# Shaping a nanobody against PhoB

A histidine, with a ring that can both pack and hydrogen bond, sits on a helix beside a patch of methionine, leucine and phenylalanine side chains. This site belongs to PhoB, the phosphate regulon transcriptional regulator of Gammaproteobacteria, and the binder is a 115-residue nanobody. Every structure and outcome here is a model's prediction, and no binding was measured.

Target sequence: MILALHRVMTGDNPLDMGPTEFKLLHFFMTHPERVYSREQLLNHVWGTNVYVEDRTVDVHIRRLRKALEHSGHDRMVQTVRGTGYRFSTRF

Starting nanobody: QVQLVESGGALVQPGGSLRLSCAASGFTSRLRLMRWYRQAPGKEREWVAGMLSGTSITSYEDSVKGRFTISRDDARNTVYLQMNSLKPEDTAVYYCNVLYGRDYWGQGTQVTVSS

Predicted starting complex, target first:
């Protein structure tokens, strides 16, 4: 019962995280420690056929940080001024 | 003095199952990215699955979704990869990885799927 409930609640898309935030997190978990520009994140996460503004990335980064806040993993989602974002365990 | 030791690799028939284990020691923080990679002969090492330590958040490479499950046992400080419905293309050396300030790697365990 408890394991089944946890599995349902925590599948590939946790309840406190939207689908876009989860795709972004997935990308970061597979490509940690490298800095990605907003354009690179758009291309990798939204795809090359999606016409969205660069600030859309910032909105989703903020939402991802909020979703990770309770566990402290928001510290891994780092802004690199003038360049973009990085997922890192180096604080 | 971080150490990662994988085990559980074996020869199995297509459709079979295996559970890989990665015993970890020497880590002091819960803020770790735990991952499984694999490397087939003549290919680059590729990511298979990952999880954020201290959470229920997991993620998988598309070709293994629904077949492989990453999990952990915090009491034993061990990460698992449950592999079901194995296919010949899953044949590879499987590596445990922990990212905690830097990458830590195990020595790998061989999985061979062949009839």
């Amino acid at each position: 019962m408890i394991l089944a409930l946890h599995r349902v609640m925590t599948g590939d898309n946790p309840l406190d995280m939207g689908p876009t935030e989860f795709k972004l997190l997935h990308f970061f978990m597979t490509h940690p420690e490298r800095v990605y520009s907003r354009e690179q994140l758009l291309n990798h996460v939204w795809g090359t056929n999606v016409y969205v503004e660069d600030r859309t990335v910032d909105v989703h980064i903020r939402r991802l940080r909020k979703a990770l806040e309770h566990s402290g993993h928001d510290r891994m989602v780092q802004t690199v001024r003038g360049t973009g974002y990085r997922f890192s365990t180096r604080f | 003095q971080v150490q990662l030791v994988e085990s559980g690799g074996a020869l199995v028939q297509p459709g079979g199952s295996l559970r890989l284990s990665c015993a970890a020691s020497g880590f002091t923080s819960r803020l770790r990215l735990m991952r499984w990679y694999r490397q087939a002969p003549g290919k680059e090492r590729e990511w298979v699955a990952g999880m954020l330590s201290g959470t229920s958040i997991t993620s998988y490479e598309d070709s293994v979704k629904g077949r492989f499950t990453i999990s952990r046992d915090d009491a034993r400080n061990t990460v698992y990869l449950q592999m079901n419905s194995l296919k010949p293309e899953d044949t590879a050396v499987y590596y445990c990885n922990v990212l905690y300030g830097r990458d830590y790697w195990g020595q790998g365990t061989q999985v061979t799927v062949s009839s």

Numbering runs sequentially along each chain, without an antibody scheme. Edits are always in the nanobody, and each variant is compared with the parent, the best design so far.

## 1. What follows from arginine 32 to methionine and threonine 55 to isoleucine?

Arg32 in CDR1 grazes PhoB's His73, while Thr55 in CDR2 brushes its Ser71 and His73. The modelled interaction gets stronger, and this variant becomes the parent. In a shifted pose, Ile55 packs against PhoB's Leu15, Ser71 and His73, and Met32 just reaches its Thr89. Extra nonpolar contact at 55 is a plausible reason, though the edits cannot be credited separately.

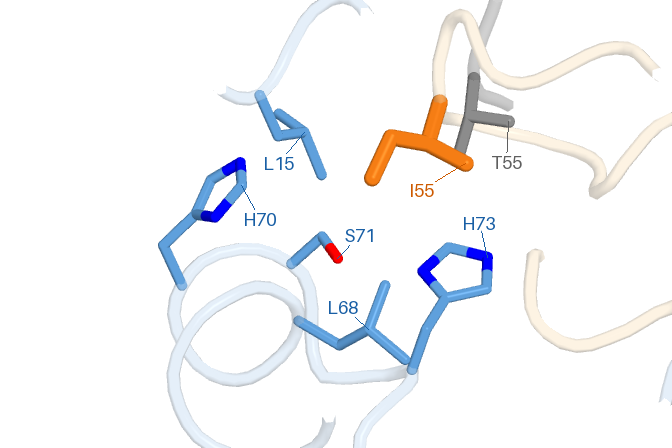
Threonine 55 to isoleucine near PhoB's Leu15, Ser71 and His73, with the old side chain gray, the new orange and target residues blue. These views use one predicted model apiece and draw its polar contacts as dashes; the discussion ignores those that don't recur across predictions.

## 2. What does leucine 31 to phenylalanine do?

Leu31 in CDR1 rests on PhoB's His73 and Phe91. The edit is a predicted gain and is carried forward. Phe31 keeps both partners and adds the target's Gly72 and Met76, while the nanobody's Ile57 picks up target Met29. The broad ring probably covers this largely nonpolar surface more fully than leucine does.

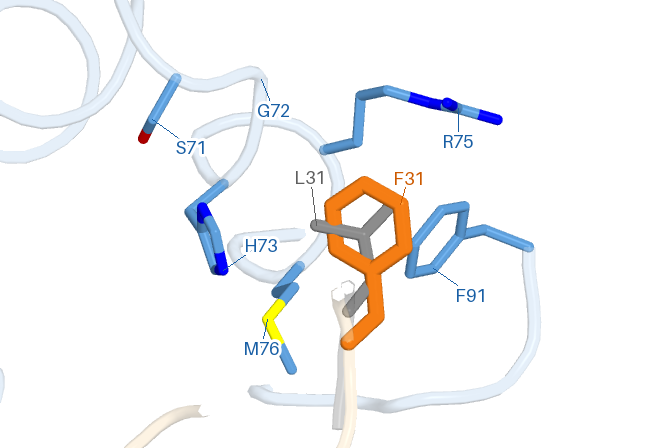
Leucine 31 to phenylalanine beside PhoB's Gly72, His73, Met76 and Phe91.

## 3. How about arginine 35 to serine with serine 53 to proline?

Arg35 in CDR1 leans on PhoB's Pro32, and the backbone of Ser53 in CDR2 hydrogen bonds to its His73. Predicted binding is about unchanged, so the parent stays. Ser35 has no steady contact, but Pro53 keeps the backbone bond, which evidently needs no serine hydroxyl. The nanobody's Arg30 gains packing on target His73, while its Ile57 loses target Met29.

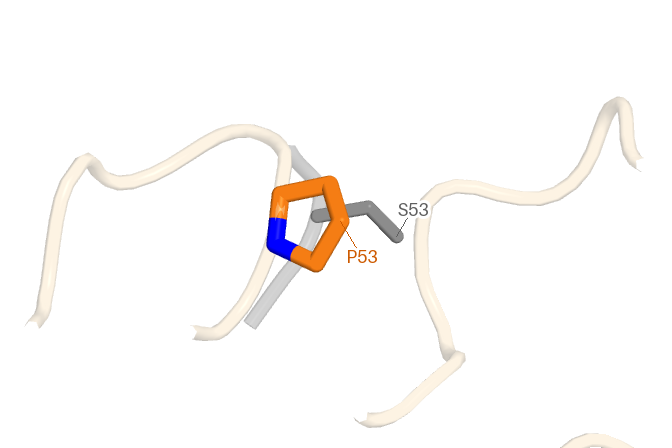
Serine 53 to proline, with no target residue close enough to draw.

## 4. What comes of glycine 54 to leucine and isoleucine 55 to serine?

Both CDR2 residues face PhoB's Ser71 and His73, Gly54 lightly and Ile55 closely. This variant is a poorer predicted binder and is set aside. The nanobody docks differently, with Leu54 on target Val8 and Ser55 grazing target Met1 and Met29. Losing either glycine's flexibility or isoleucine's packing could be responsible.

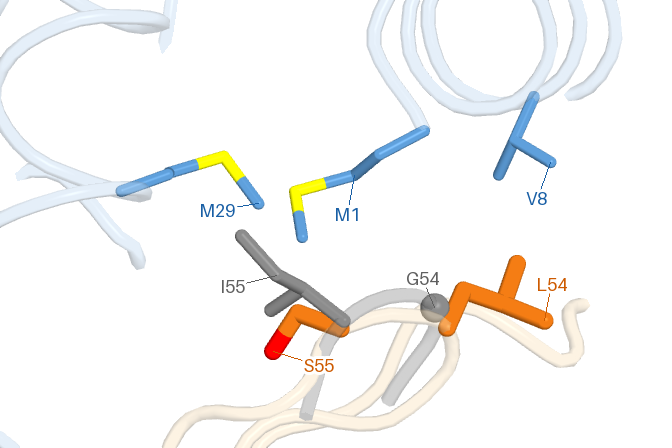
Glycine 54 to leucine and isoleucine 55 to serine near PhoB's Met1, Val8 and Met29, with the parent laid onto the new pose.

## 5. And methionine 51 to leucine with isoleucine 57 to tyrosine?

In CDR2, Met51 skims PhoB's Met29, and Ile57 packs against its Pro14, Leu25 and Met29. The modelled interaction gets much weaker, and neither edit is kept. Leu51 still skims Met29. Tyr57 contacts the target's Leu15, Phe22, Leu25 and Met29 and hydrogen bonds to the backbone of its Phe22 and His26. The nanobody's Leu33 gains target Phe87, but its Ile55 loses target Ser71 and its Leu99 loses target Thr89. Perhaps the ring makes its contacts at the expense of the wider fit, though Leu51 may contribute.

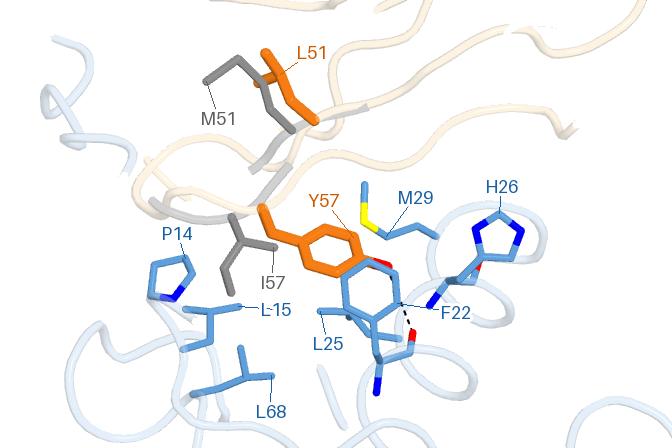
Isoleucine 57 to tyrosine and methionine 51 to leucine near PhoB's Phe22, Leu25, His26 and Met29.

## 6. What happens with phenylalanine 31 to glutamate and glycine 101 to glutamine?

Phe31 covers PhoB's Gly72, His73, Met76 and Phe91, while Gly101 in CDR3 makes backbone hydrogen bonds to its Thr89 and Arg90. The result is a large predicted loss, and the parent stands. The pose shifts, and Glu31 forms a salt bridge with target Arg75 but retains only Phe91 of its old partners. Gln101 keeps the backbone bonds, although the nanobody's Leu99 and Ile57 each lose a contact. An exposed charge pair probably cannot replace the ring's packing, but glutamine may share the blame.

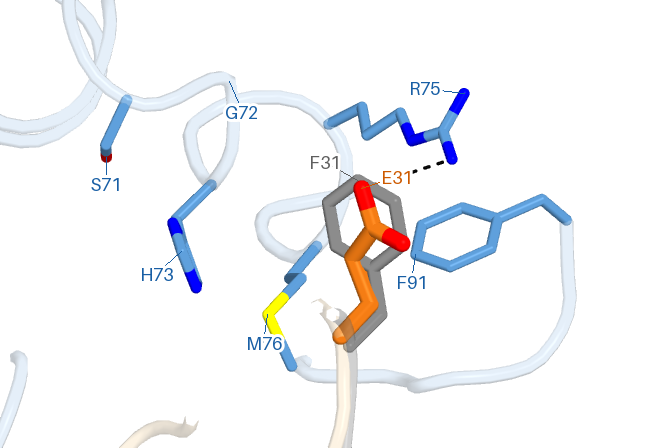
Phenylalanine 31 to glutamate near PhoB's His73, Arg75, Met76 and Phe91.

## 7. Where do leucine 33 to tryptophan and methionine 51 to tyrosine lead?

Leu33 in CDR1 sits against PhoB's Met29 and Pro32, and Met51 lightly meets the same methionine. The pair makes a far poorer predicted binder and is dropped. In a different pose, Trp33 lies on the target's Met76, Thr89 and Phe91, and Tyr51 has no lasting contact. The original arrangement may lack room for one or both rings.

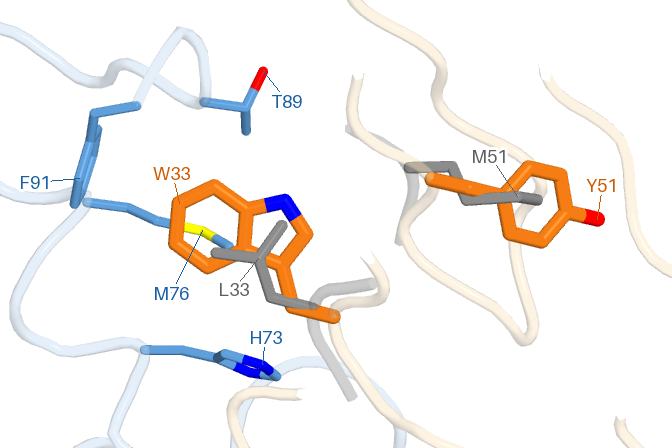
Leucine 33 to tryptophan and methionine 51 to tyrosine near PhoB's Met76, Thr89 and Phe91, with the parent laid onto the new pose.

## 8. What about arginine 30 to tyrosine with isoleucine 57 to leucine?

Arg30 in CDR1 hydrogen bonds to the backbone of PhoB's Ser71 and, through its own backbone, to His73. Ile57 lies on the target's Pro14, Leu25 and Met29. Predicted binding weakens sharply, so the parent remains. The nanobody settles differently, with Tyr30 on target Arg7 and Leu57 on target Pro32 and Phe87. Arginine's lost hydrogen bonds may matter, as may the altered branching at 57.

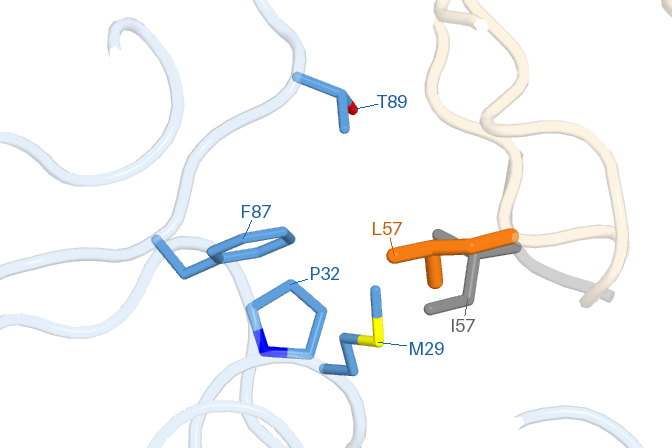
Isoleucine 57 to leucine near PhoB's Pro32 and Phe87, with the parent laid onto the new pose.

## 9. How do leucine 52 to aspartate and serine 59 to glycine fare?

In CDR2, Leu52 nestles among PhoB's Met29, His73, Met76 and Phe87, and Ser59 hydrogen bonds to its His26. A large predicted loss rules this variant out. The model cannot place the nanobody with confidence, so there are no new contacts to read. Burying a carboxylate among nonpolar groups is likely costly, and glycine also removes a hydrogen-bonding hydroxyl.

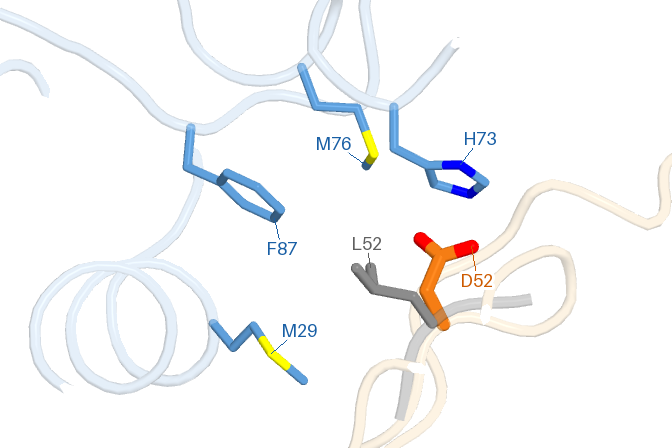
Leucine 52 to aspartate near PhoB's Met29, His73, Met76 and Phe87, with the variant laid onto the parent's pose.

## 10. What does leucine 33 to isoleucine change?

Leu33 touches PhoB's Met29 and Pro32. With its isomer in place, the modelled interaction gets much weaker, and leucine stays. No reliable pose emerges. Both residues have the same size and nonpolar character, so shape is the likely issue: isoleucine branches closer to the backbone, which may disturb the loop or its fit.

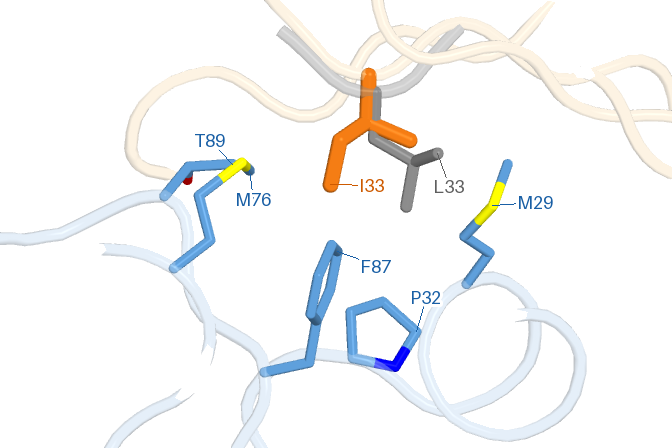
Leucine 33 to isoleucine near PhoB's Met29 and Pro32, with the variant laid onto the parent's pose.

## 11. What follows from arginine 30 to tyrosine and glycine 54 to asparagine?

Arg30 hydrogen bonds with PhoB's Ser71 and His73, both of which Gly54 brushes. This is a much poorer predicted binder, and it goes no further. The pose changes, leaving Tyr30 grazing target Arg7 and Asp12 and Asn54 without a steady partner. Both Tyr30 variants lose the original pose, which casts suspicion on that edit, although neither isolates it.

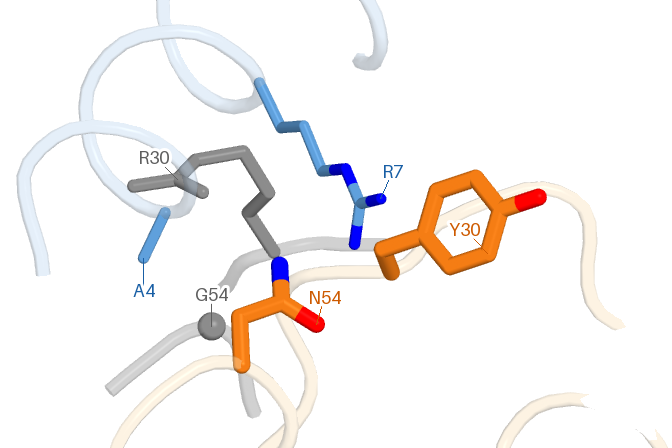
Arginine 30 to tyrosine and glycine 54 to asparagine near PhoB's Ala4 and Arg7, with the parent laid onto the new pose.

## 12. How does isoleucine 55 to histidine play out?

Ile55 packs against PhoB's Ser71 and His73. The edit brings a large predicted loss and is discarded. His55 ends up on target Leu5 and Val8 in another pose. This single edit shows that position 55 matters, and suggests that a flat, polar ring cannot supply isoleucine's aliphatic packing.

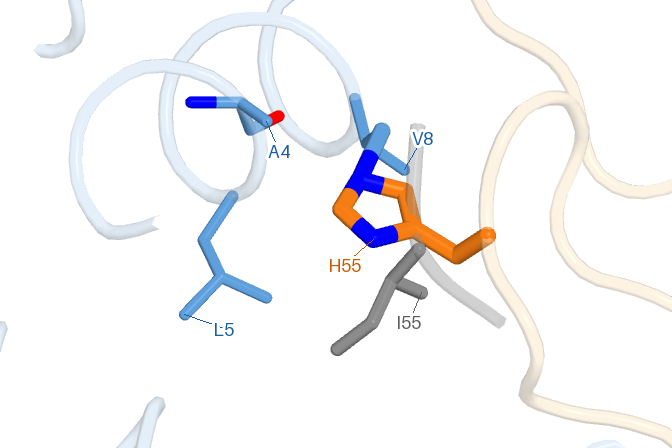
Isoleucine 55 to histidine near PhoB's Leu5 and Val8, with the parent laid onto the new pose.

## 13. And isoleucine 57 to valine?

Ile57 meets PhoB's Pro14, Leu25 and Met29. The modelled interaction holds about level, and the parent is retained. Val57 gives up Pro14 but keeps the other two. Valine shares isoleucine's branching next to the backbone, and that compact shape seems sufficient here.

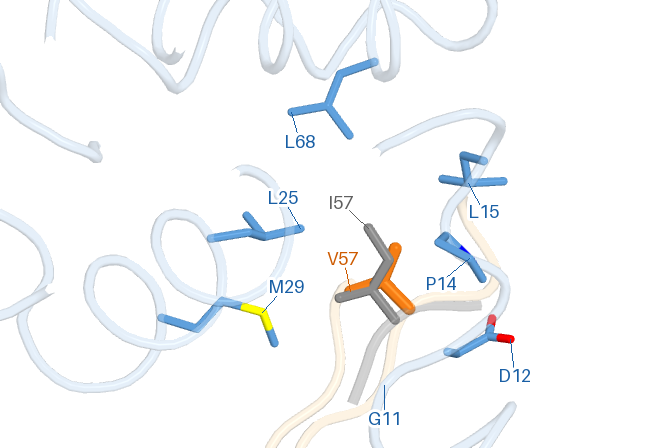
Isoleucine 57 to valine near PhoB's Pro14, Leu25 and Met29.

## 14. What comes of arginine 30 to serine and isoleucine 55 to threonine?

Both residues engage PhoB's Ser71 and His73, Arg30 through hydrogen bonds and Ile55 through packing. The modelled interaction gets weaker, so both edits are left behind. In a different pose, Ser30 has no consistent contact and Thr55 only skims target Met29. Shorter side chains may loosen the grip on this part of PhoB, though their separate effects are unknown.

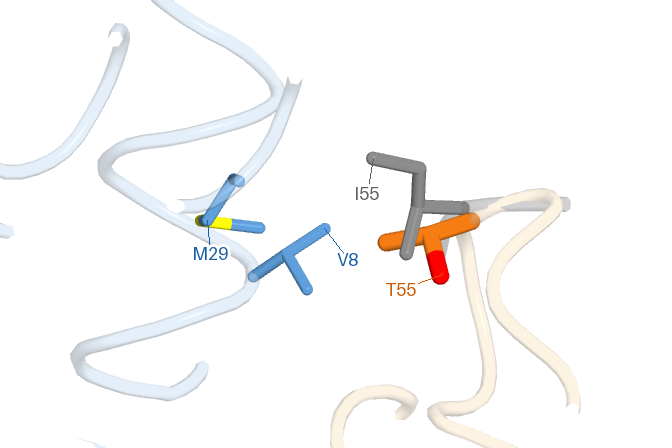
Isoleucine 55 to threonine near PhoB's Val8 and Met29, with the parent laid onto the new pose.

## 15. What does leucine 33 to tryptophan do alone?

Again Leu33 starts against PhoB's Met29 and Pro32. The variant is a far poorer predicted binder, and the parent stands. The nanobody reorients, putting Trp33 on the target's His73, Met76, Thr89 and Phe91. Tryptophan therefore suffices for a large predicted loss without Tyr51. Taken with isoleucine's result, this suggests a spot that suits leucine's particular shape.

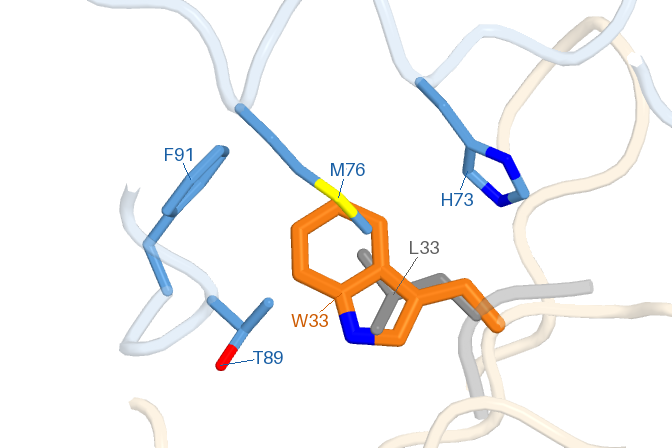
Leucine 33 to tryptophan near PhoB's His73, Met76, Thr89 and Phe91, with the parent laid onto the new pose.

## 16. What about methionine 34 to isoleucine with threonine 58 to tyrosine?

Met34 in CDR1 has no steady target contact, and Thr58 in CDR2 brushes PhoB's Gly11, Asp12 and Phe22. The outcome is a predicted gain, and both edits are kept. Ile34 still has no regular partner, and Tyr58 merely grazes target Phe22. The contacts do not explain the gain, and neither edit can claim it alone.

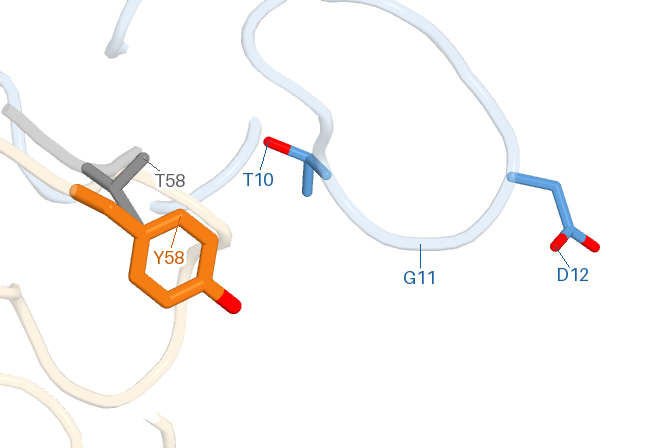
Threonine 58 to tyrosine near PhoB's Thr10, Gly11 and Asp12.

## What does PhoB want from a binder?

Variant 16 is the best design overall, carrying Phe31, Met32, Ile34, Ile55 and Tyr58. It is a far better predicted binder than the start, with a confidently modelled interface.

Final nanobody: QVQLVESGGALVQPGGSLRLSCAASGFTSRFMLIRWYRQAPGKEREWVAGMLSGISIYSYEDSVKGRFTISRDDARNTVYLQMNSLKPEDTAVYYCNVLYGRDYWGQGTQVTVSS

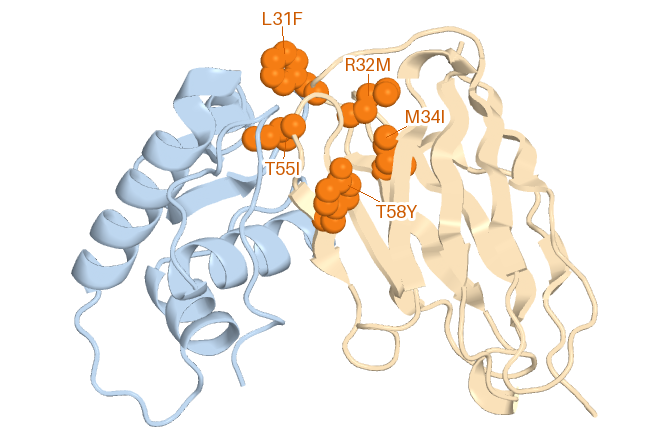
The final complex, with PhoB pale blue, the nanobody pale orange and side chains that differ from the start as orange spheres.

The predictions favor well-fitted nonpolar side chains around PhoB's His73 and Met29. On the nanobody, that means phenylalanine at 31 over target His73, Met76 and Phe91, and leucine at 33 against target Met29 and Pro32. It also means leucine at 52 between target Met29 and Met76, isoleucine at 55 beside target Ser71 and His73, and isoleucine or valine at 57 on target Leu25 and Met29. The nanobody's Trp47 and Leu99, never edited, add packing on target His26 and Thr30 and on target Pro32, Glu33 and Thr89, respectively.

Hydrogen bonds complete the modelled interface: from Arg30 to PhoB's Ser71 and His73, from Ser59 to its His26, and from the backbone at 53 and 101 to its His73, Thr89 and Arg90.

The predictions argue most directly against isoleucine or tryptophan at 33 and histidine at 55. Paired edits also caution against negative charge at 31 or 52, tyrosine at 57, and replacing Arg30 or Gly54. A new hydrogen bond or salt bridge is no assurance of a predicted gain when the surrounding packing is lost.